# A nanobody at the strand-and-helix surface of a Nocardia nitroreductase

The surface covered in this case belonged to a nitroreductase from Nocardia, or possibly one domain of it. It comprised several strands, a short acidic turn, a neighboring helix and the end of the chain, with leucines lying among charged side chains.

Target sequence: MALYRRTNGRVGGHLPAWPDARILLLDHVGAKSGTHRTSPLMYHADGDLIAVAASKAGQPTHPAWFHNLKANPDTTIRIGARSHPVRARVATDAERNLLWPKFIEFFPSYDFYQRHAGNRTIPIVILMLV

Starting nanobody (VHH) sequence: QVQLVESGGGLVQAGGSLRLSCAVSGRTSSRYSAGWFRQAPGKEREFVATISGSFGIPLYADSVKGRFTISRDTAKNMVFLQMNSLKIEDTALYYCAVKPPGRLGSPLSPRAWDYWGQGTQVTVSS

Predicted complex (target, then binder):
């Protein structure tokens, strides 16, 4: 508790096995249920663009939060101690071609996830700060 | 500590083209985000286009999408705005802006941008 408060969320903002990974908390609303949910996601930031991958650790279906954001794209993310309103959109194929190598460079396990995702191309979602 | 100098503005007929340039100098990160904003007489400064630092992903206002292209030459520390199919409504003072990497803020908000040039006038005539 005290270390978390002193670090402004540095503890819990990283994965122990991948110390260079950065984690945000994504709020999303169930597309069918209307249930409010919060999911921890790895992200990459480029100024005002935050990108997350719908990897689901290489499983063959998209994660629920991906579908929820498509239905309700205006939401909130938390990075460290601060919450930010965002509007989500799916990256275009051209944008994904630019972003995916950066995700692999930052977190090489994404290459493994894509190889094991079956028929799906893992989408990238851009979270634009509003 | 960071200086931005815009150039390339001028008078152009509707349907014509202009290319704006922004020279970025001084002490800044090499991975800054850059943007173009404009201000017409009697209006607030508005977002035109941005280009992200590390990814180089452009974002455009709906009013200019398909007509304007933002680009950057990182070796020369220059930012460009190619403006095609210009309309009378594009008449404005155009500003270059930059912000360091890691700063979060909406690209639509001028308050989110740390450094500004003095602007270059674009006037589109019929």
């Amino acid at each position: 508790m005290a270390l978390y408060r002193r670090t402004n969320g540095r503890v819990g903002g990283h994965l122990p096995a991948w110390p260079d990974a950065r984690i945000l908390l994504l709020d999303h609303v169930g597309a069918k249920s209307g249930t409010h949910r919060t999911s921890p996601l790895m992200y990459h930031a480029d100024g005002d663009l935050i990108a997350v991958a719908a990897s689901k650790a290489g499983q063959p279906t998209h994660p629920a939060w991906f579908h929820n954001l498509k239905a309700n794209p205006d939401t909130t993310i938390r990075i460290g101690a601060r919450s930010h309103p965002v509007r989500a959109r799916v990256a275009t194929d051209a944008e994904r071609n630019l972003l995916w190598p950066k995700f692999i460079e930052f977190f090489p396990s994404y290459d493994f996830y894509q190889r094991h995702a079956g028929n799906r191309t893992i989408p990238i979602v851009i979270l634009m700060l509003v | 500590q960071v200086q931005l100098v815009e150039s390339g503005g001028g008078l152009v007929q509707a349907g014509g083209s202009l290319r704006l340039s922004c020279a970025v100098s001084g002490r800044t990160s090499s991975r800054y985000s850059a943007g173009w904003f404009r201000q017409a007489p009697g209006k607030e400064r508005e977002f035109v286009a941005t280009i992200s630092g590390s990814f180089g992903i452009p974002l455009y206002a709906d009013s200019v999408k398909g007509r304007f292209t933002i680009s950057r030459d990182t070796a020369k520390n220059m930012v460009f705005l190619q403006m095609n199919s210009l309309k009378i409504e594009d008449t404005a003072l155009y500003y270059c802006a930059v912000k360091p990497p890691g700063r979060l803020g909406s690209p639509l908000s001028p308050r989110a941008w740390d450094y500004w040039g003095q602007g270059t006038q674009v006037t589109v005539s019929s």

Numbering runs sequentially along each chain, without an antibody scheme. All structures and effects on binding were computed, not measured, and however believable they remain predictions. Each candidate was made from the running best, initially the starting nanobody, and compared with it.

## F55Q/S106D

The first candidate replaced binder Phe55 in the CDR2 loop and Ser106 in CDR3. Neither had assignable contacts, because the starting nanobody could not be placed reliably on the target. The pair came out behind in the prediction. Placement stayed uncertain, and neither edit could be blamed alone.

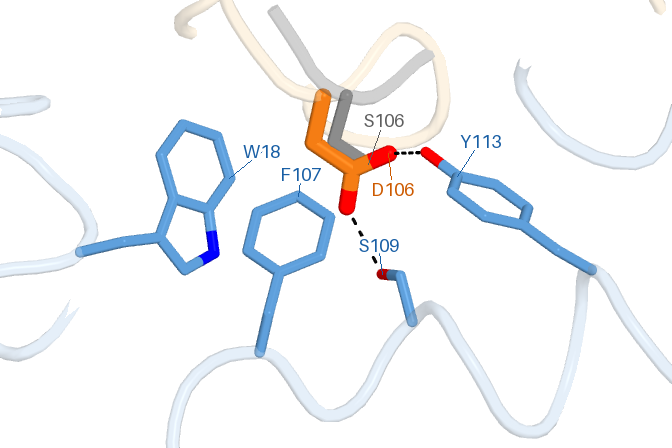
S106D is shown with the old binder laid onto the new pose, the old side chain gray, the new one orange, and target Trp18, Phe107, Ser109 and Tyr113 blue. Here and below, any dashes link polar atoms that lie close in one sampled model; the description keeps to bonds found in a majority of the models.

## K99R

Binder Lys99 in CDR3, without a known partner, became arginine. This was computed to be unfavorable. The positive charge was preserved on a broader group, but no dependable structure explained the loss.

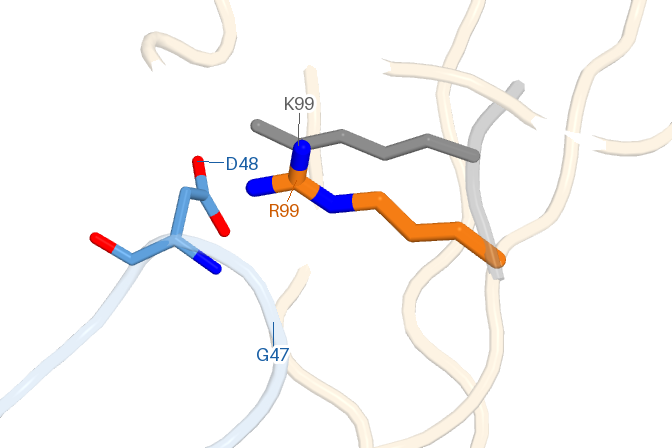
K99R appears beside target Gly47 and Asp48.

## K99R/S106P

The same arginine was combined with proline at binder Ser106, both sites still lacking defined contacts. The candidate scored about level with the start and was not kept. Its placement was unresolved, though comparison with K99R alone suggested that proline offset the arginine's cost.

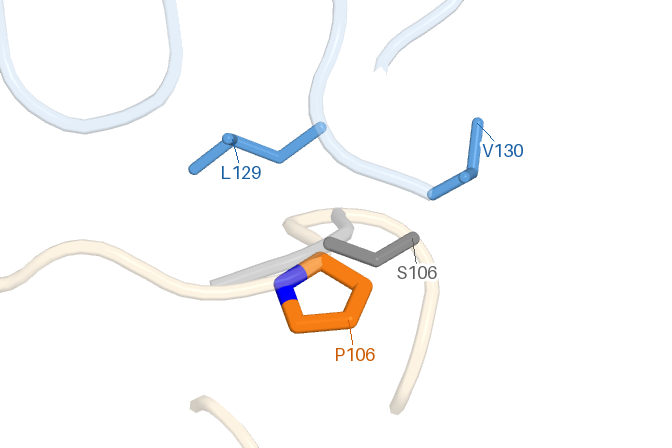
S106P is drawn with target Leu129 and Val130.

## S54L/L104F

Binder Ser54 in CDR2 and Leu104 in CDR3, whose partners were unknown, both received larger nonpolar side chains. The result was inferior by the score. The added bulk brought no settled orientation, and the two effects could not be separated.

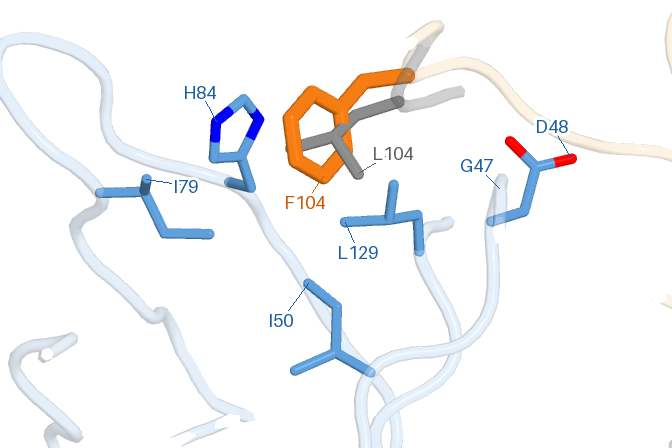
L104F is shown among target Ile50, Ile79, His84 and Leu129.

## S52D

Aspartate replaced binder Ser52, a CDR2 residue with no established contact. The prediction put this candidate behind. Repulsion from the target's acidic turn was conceivable, but the geometry was too uncertain to establish it.

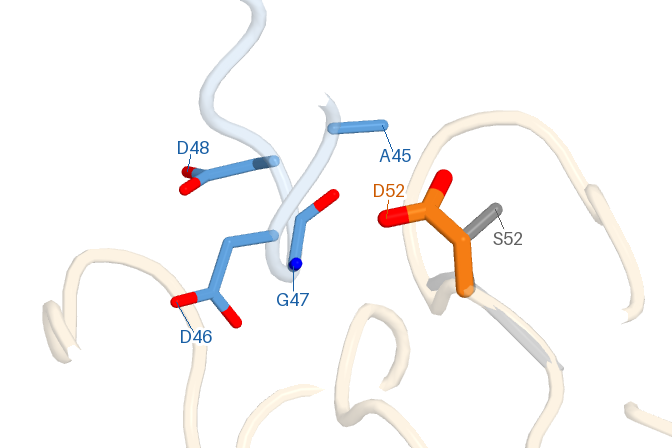
S52D appears near target Asp46 and Asp48, with the old binder laid onto the new pose.

## G53L/S106G

Binder Gly53 in CDR2 gained a leucine side chain while Ser106 became glycine, again without prior contacts to consult. The score was essentially unchanged, and the start remained the running best. The complex stayed poorly defined, and the edits might have been neutral or have cancelled.

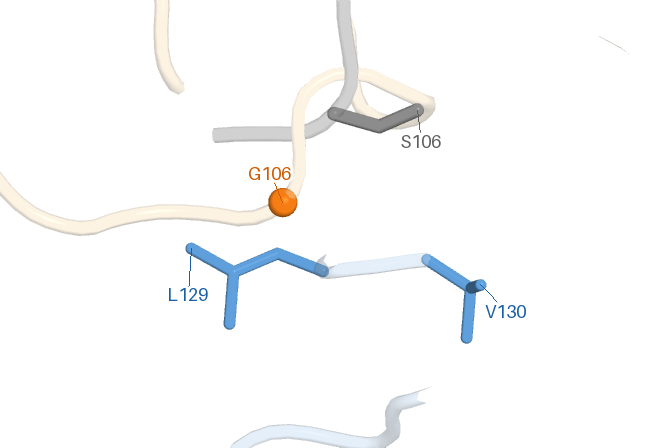
S106G is shown beside target Leu129 and Val130.

## F55Y

A hydroxyl was added to the ring of binder Phe55, whose surroundings were undetermined. The edit was computed to be neutral and was dropped. Tyrosine left the nanobody's position just as doubtful.

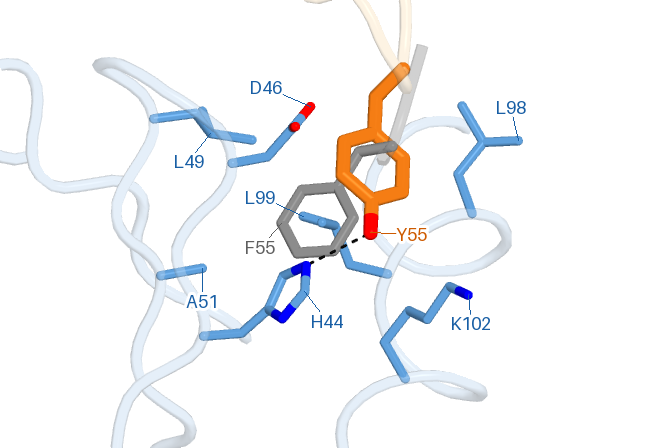
F55Y is drawn with target His44, Asp46, Leu49, Leu99 and Lys102.

## G53A

Binder Gly53, with no assigned partner, became alanine. This candidate came out ahead in the prediction and became the running best.

The nanobody now had a credible position, in which Ala53 only grazed target Asp46. So light a contact seemed insufficient to explain the gain. Alanine restricts the backbone more than glycine does, and it may have steadied CDR2 in a shape suited to the acidic turn.

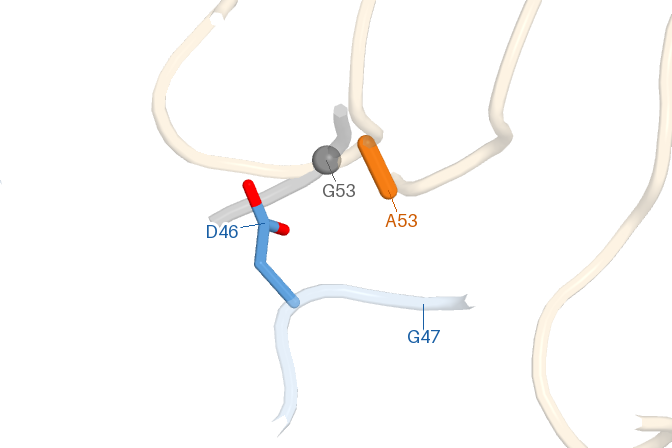
G53A appears beside target Asp46 and Gly47.

## S52F/A53T

Binder Ser52, which hydrogen-bonded to target Asp46 and rested against Leu49, became phenylalanine. Binder Ala53, at the edge of that same aspartate, became threonine. Together they were computed to be unfavorable, and the defined placement disappeared. Loss of the serine hydroxyl or crowding by either larger residue could have been responsible.

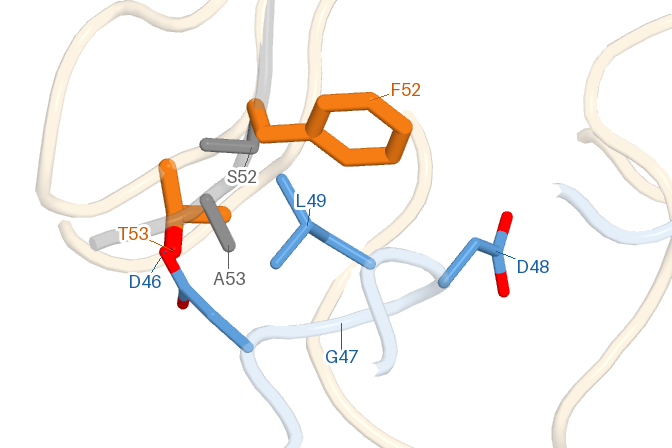
S52F/A53T is shown against target Asp46, Gly47, Asp48 and Leu49.

## A53N/I57Y

Asparagine replaced binder Ala53 beside target Asp46. Tyrosine replaced binder Ile57, a CDR2 residue lying against target Leu49 and the helix residues Glu95 and Leu99. The candidate fell far behind in the prediction.

No trustworthy contacts remained. The aromatic ring may have fitted the isoleucine's site poorly, or asparagine may have disturbed the loop.

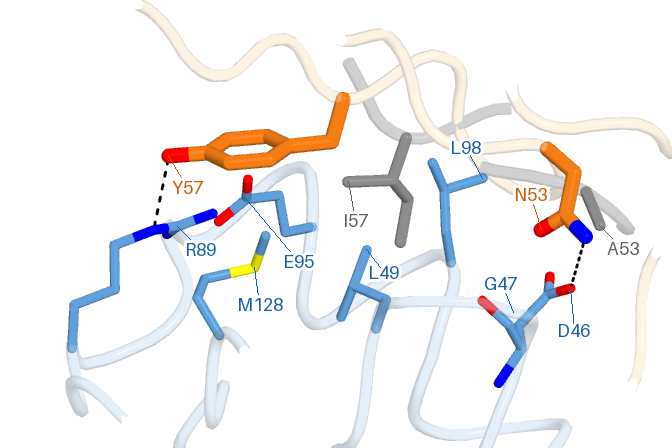
A53N/I57Y is drawn with target Asp46, Leu49, Arg89, Glu95 and Leu98.

## L104Y

Binder Leu104, nestled against target His84 and Leu129, became tyrosine. By the score this was greatly inferior, and the nanobody could no longer be positioned with confidence. A site that accepted a branched aliphatic group probably had difficulty accommodating a longer, rigid ring with a polar tip.

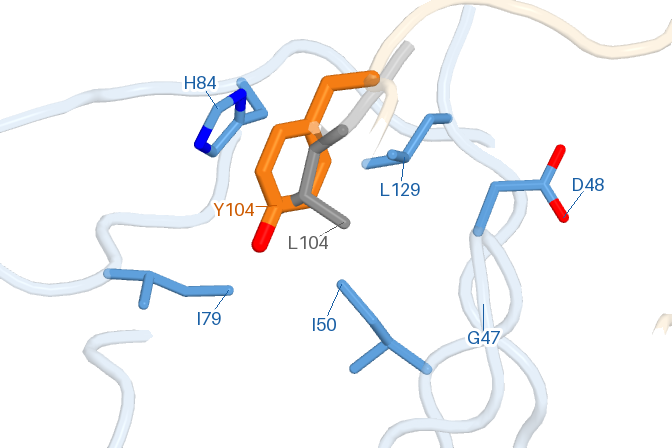
L104Y appears among target Ile50, Ile79, His84 and Leu129.

## S52H

Histidine replaced binder Ser52, the hydrogen-bond partner of target Asp46 and neighbor of Leu49. The edit came out behind, leaving the modelled arrangement uncertain. Aspartate, phenylalanine and histidine had now all appeared here in losing candidates, consistent with a need for a small, uncharged hydrogen-bond donor.

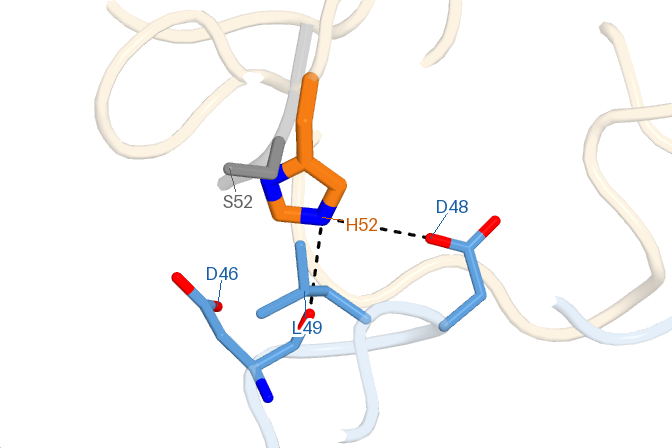
S52H is shown with target Asp46, Asp48 and Leu49.

## S106P

Proline was introduced at binder position 106 again, now alone and with Ala53 present. Ser106 had touched target Leu129 and Val130 and hydrogen-bonded to the Leu129 backbone. The candidate was superior by the score and was carried forward.

Pro106 retained both neighbors without the hydrogen bond, while binder Ser52 lost touch with target Leu49. A nonpolar ring that also stiffened CDR3 plausibly suited the hydrophobic chain end better than a hydroxyl did.

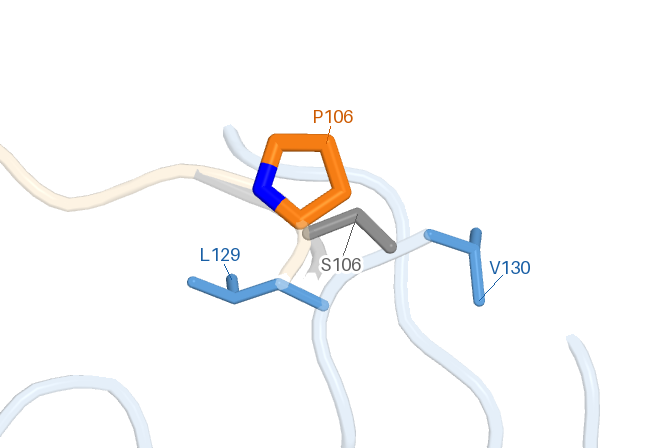
S106P appears against target Leu129 and Val130.

## P107S

The adjacent binder Pro107, which leaned on target Leu129, became serine. This was computed to be unfavorable.

Ser107 merely brushed target Asp48 and Leu129. Contacts appeared elsewhere with target Leu49, Arg89 and Val130, but target Asp48 lost its packing with binder Lys99 and its hydrogen bond to the binder Gly105 backbone. Proline had probably helped align CDR3 with the turn.

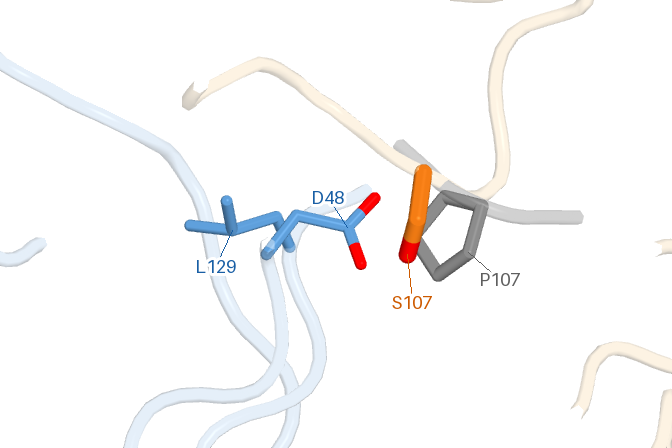
P107S is drawn with target Asp48 and Leu129.

## S54T/F55W

Binder Ser54 became threonine and Phe55 became tryptophan. Both had hydrogen-bonded to target Asp46 through their backbones, with the serine also using its hydroxyl and the phenyl ring touching target Asp46 and Lys102. The pair came out ahead in the prediction and joined the running best.

Those hydrogen bonds survived, and Trp55 additionally reached target His44, Ala45, Leu49, Ala51 and Leu99. Binder Ser52 and Pro107 gained packing against the target's acidic turn, while binder Leu104 lost contact with target Ile50. Better filling of the space between strands and helix by the larger indole was the likely explanation, although tryptophan was never tested separately.

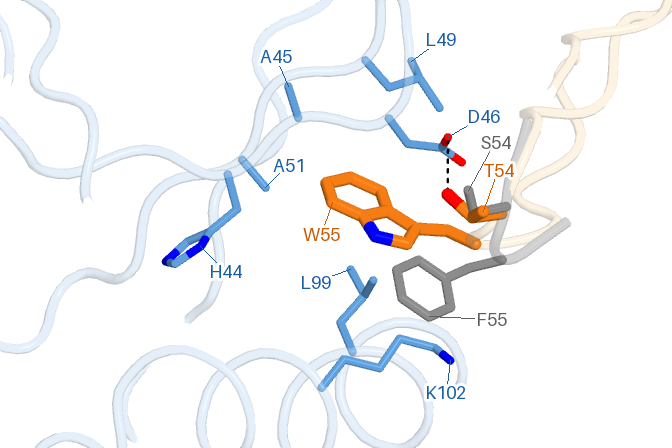
S54T/F55W is shown with target His44, Asp46, Leu49, Ala51, Leu99 and Lys102.

## G105K

Lysine replaced binder Gly105 in CDR3, whose backbone hydrogen-bonded to target Asp48. The edit was computed to be favorable and was retained.

The backbone bond persisted, but the new side chain formed no salt bridge. Binder Trp55 gained contact with target Phe103 and binder Leu104 regained target Ile50, while binder Pro107 and Leu108 lost their packing against target Leu129 and Met128, respectively. Local contacts did not explain the gain, which may have reflected a shift of the loop or general attraction to the acidic turn.

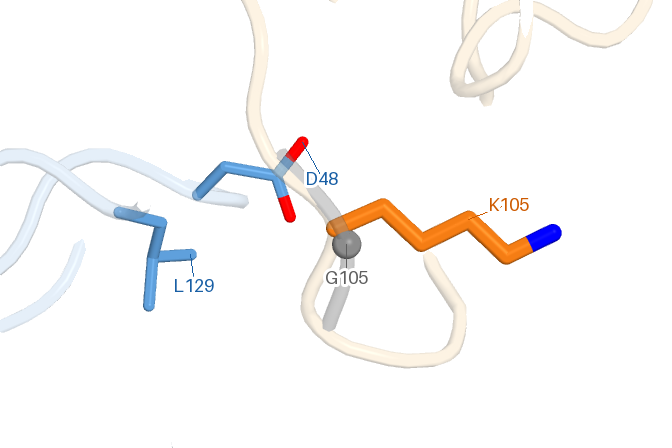
G105K appears near target Asp48 and Leu129.

## T54R

Binder Thr54, bonded to target Asp46 through both backbone and hydroxyl, became arginine. The candidate proved inferior by the score.

Arg54 kept the backbone bond, formed a salt bridge with target Asp46 and hydrogen-bonded to the backbone of target Ala45. However, packing was lost between binder Trp55 and target Phe103, and between binder Lys99 and target Asp48. The short hydroxyl of serine or threonine apparently served the aspartate with less disturbance to the wider interface.

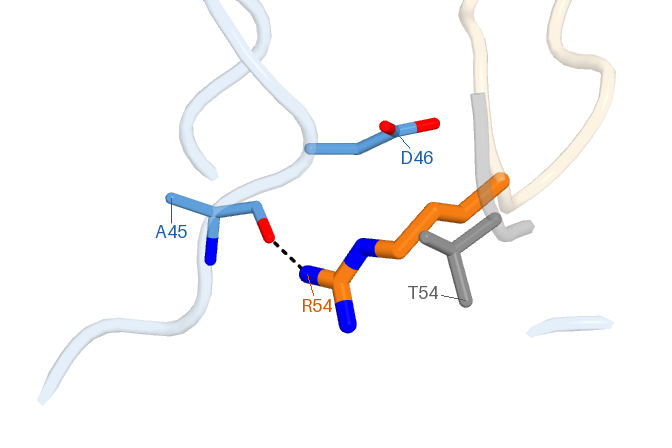
T54R is drawn beside target Ala45 and Asp46.

## L108R

Binder Leu108 in CDR3, by then without a persistent target contact, became arginine. The prediction showed no appreciable change, and the edit was not kept. Arg108 only skimmed target Met128, and binder Pro107 lost its packing against target Asp48. The position seemed peripheral enough to tolerate either side chain.

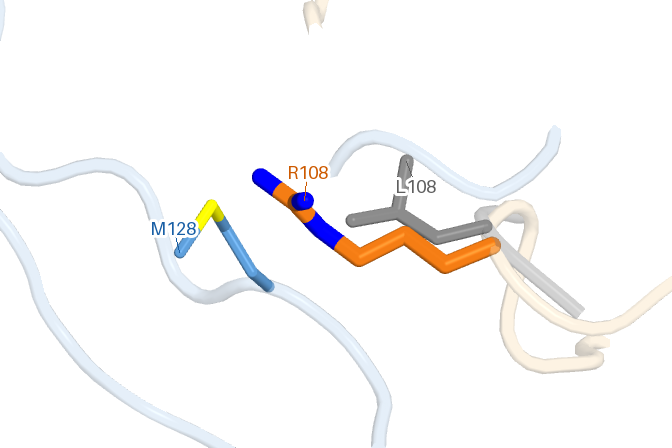
L108R is shown near target Met128.

## The final design and the target's preferences

The best design carried G53A/S54T/F55W/G105K/S106P. It came out far ahead of the start in the prediction, with a confidently modelled interface.

Final sequence: QVQLVESGGGLVQAGGSLRLSCAVSGRTSSRYSAGWFRQAPGKEREFVATISATWGIPLYADSVKGRFTISRDTAKNMVFLQMNSLKIEDTALYYCAVKPPGRLKPPLSPRAWDYWGQGTQVTVSS

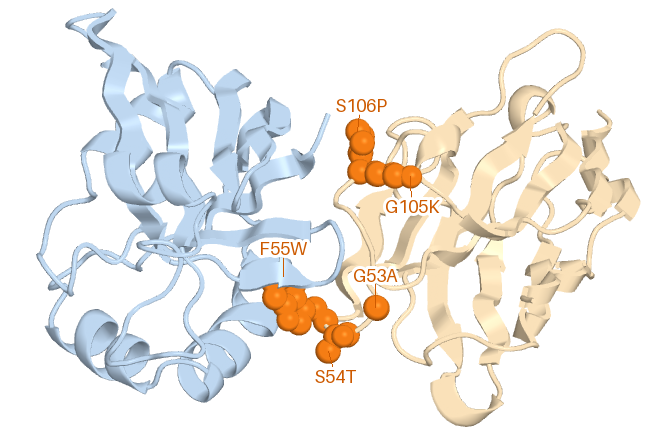
The whole final complex is shown with the target pale blue, the binder pale orange and the side chains that differ from the start as orange spheres.

The predictions favored a binder that held the acidic turn with both loops. Target Asp46 accepted hydrogen bonds from the hydroxyls of binder Ser52 and Thr54 and from the backbone of binder positions 53 to 55. Target Asp48 paired with binder Lys99 in a salt bridge and with the backbone of binder Lys105.

Around this polar center, the models favored closely fitted nonpolar groups. Binder Trp55 spanned the target's strands and helix, binder Ile57 met target Leu49, Leu98 and Leu99, and binder Leu59 covered target Met128. In CDR3, Leu104 fitted against target Ile50, His84 and Leu129. Backbone restraint also appeared useful, through binder Ala53, Pro106 and Pro107.

On the binder, the predictions argued against bulk or negative charge at 52, arginine at 54, aromatic rings at 104 and serine at 107, and less certainly against arginine at 99 and tyrosine at 57. Overall they favored small residues that presented hydroxyls and backbone to the aspartates, flanked by a large aromatic ring at 55 and aliphatic side chains at 57 and 104.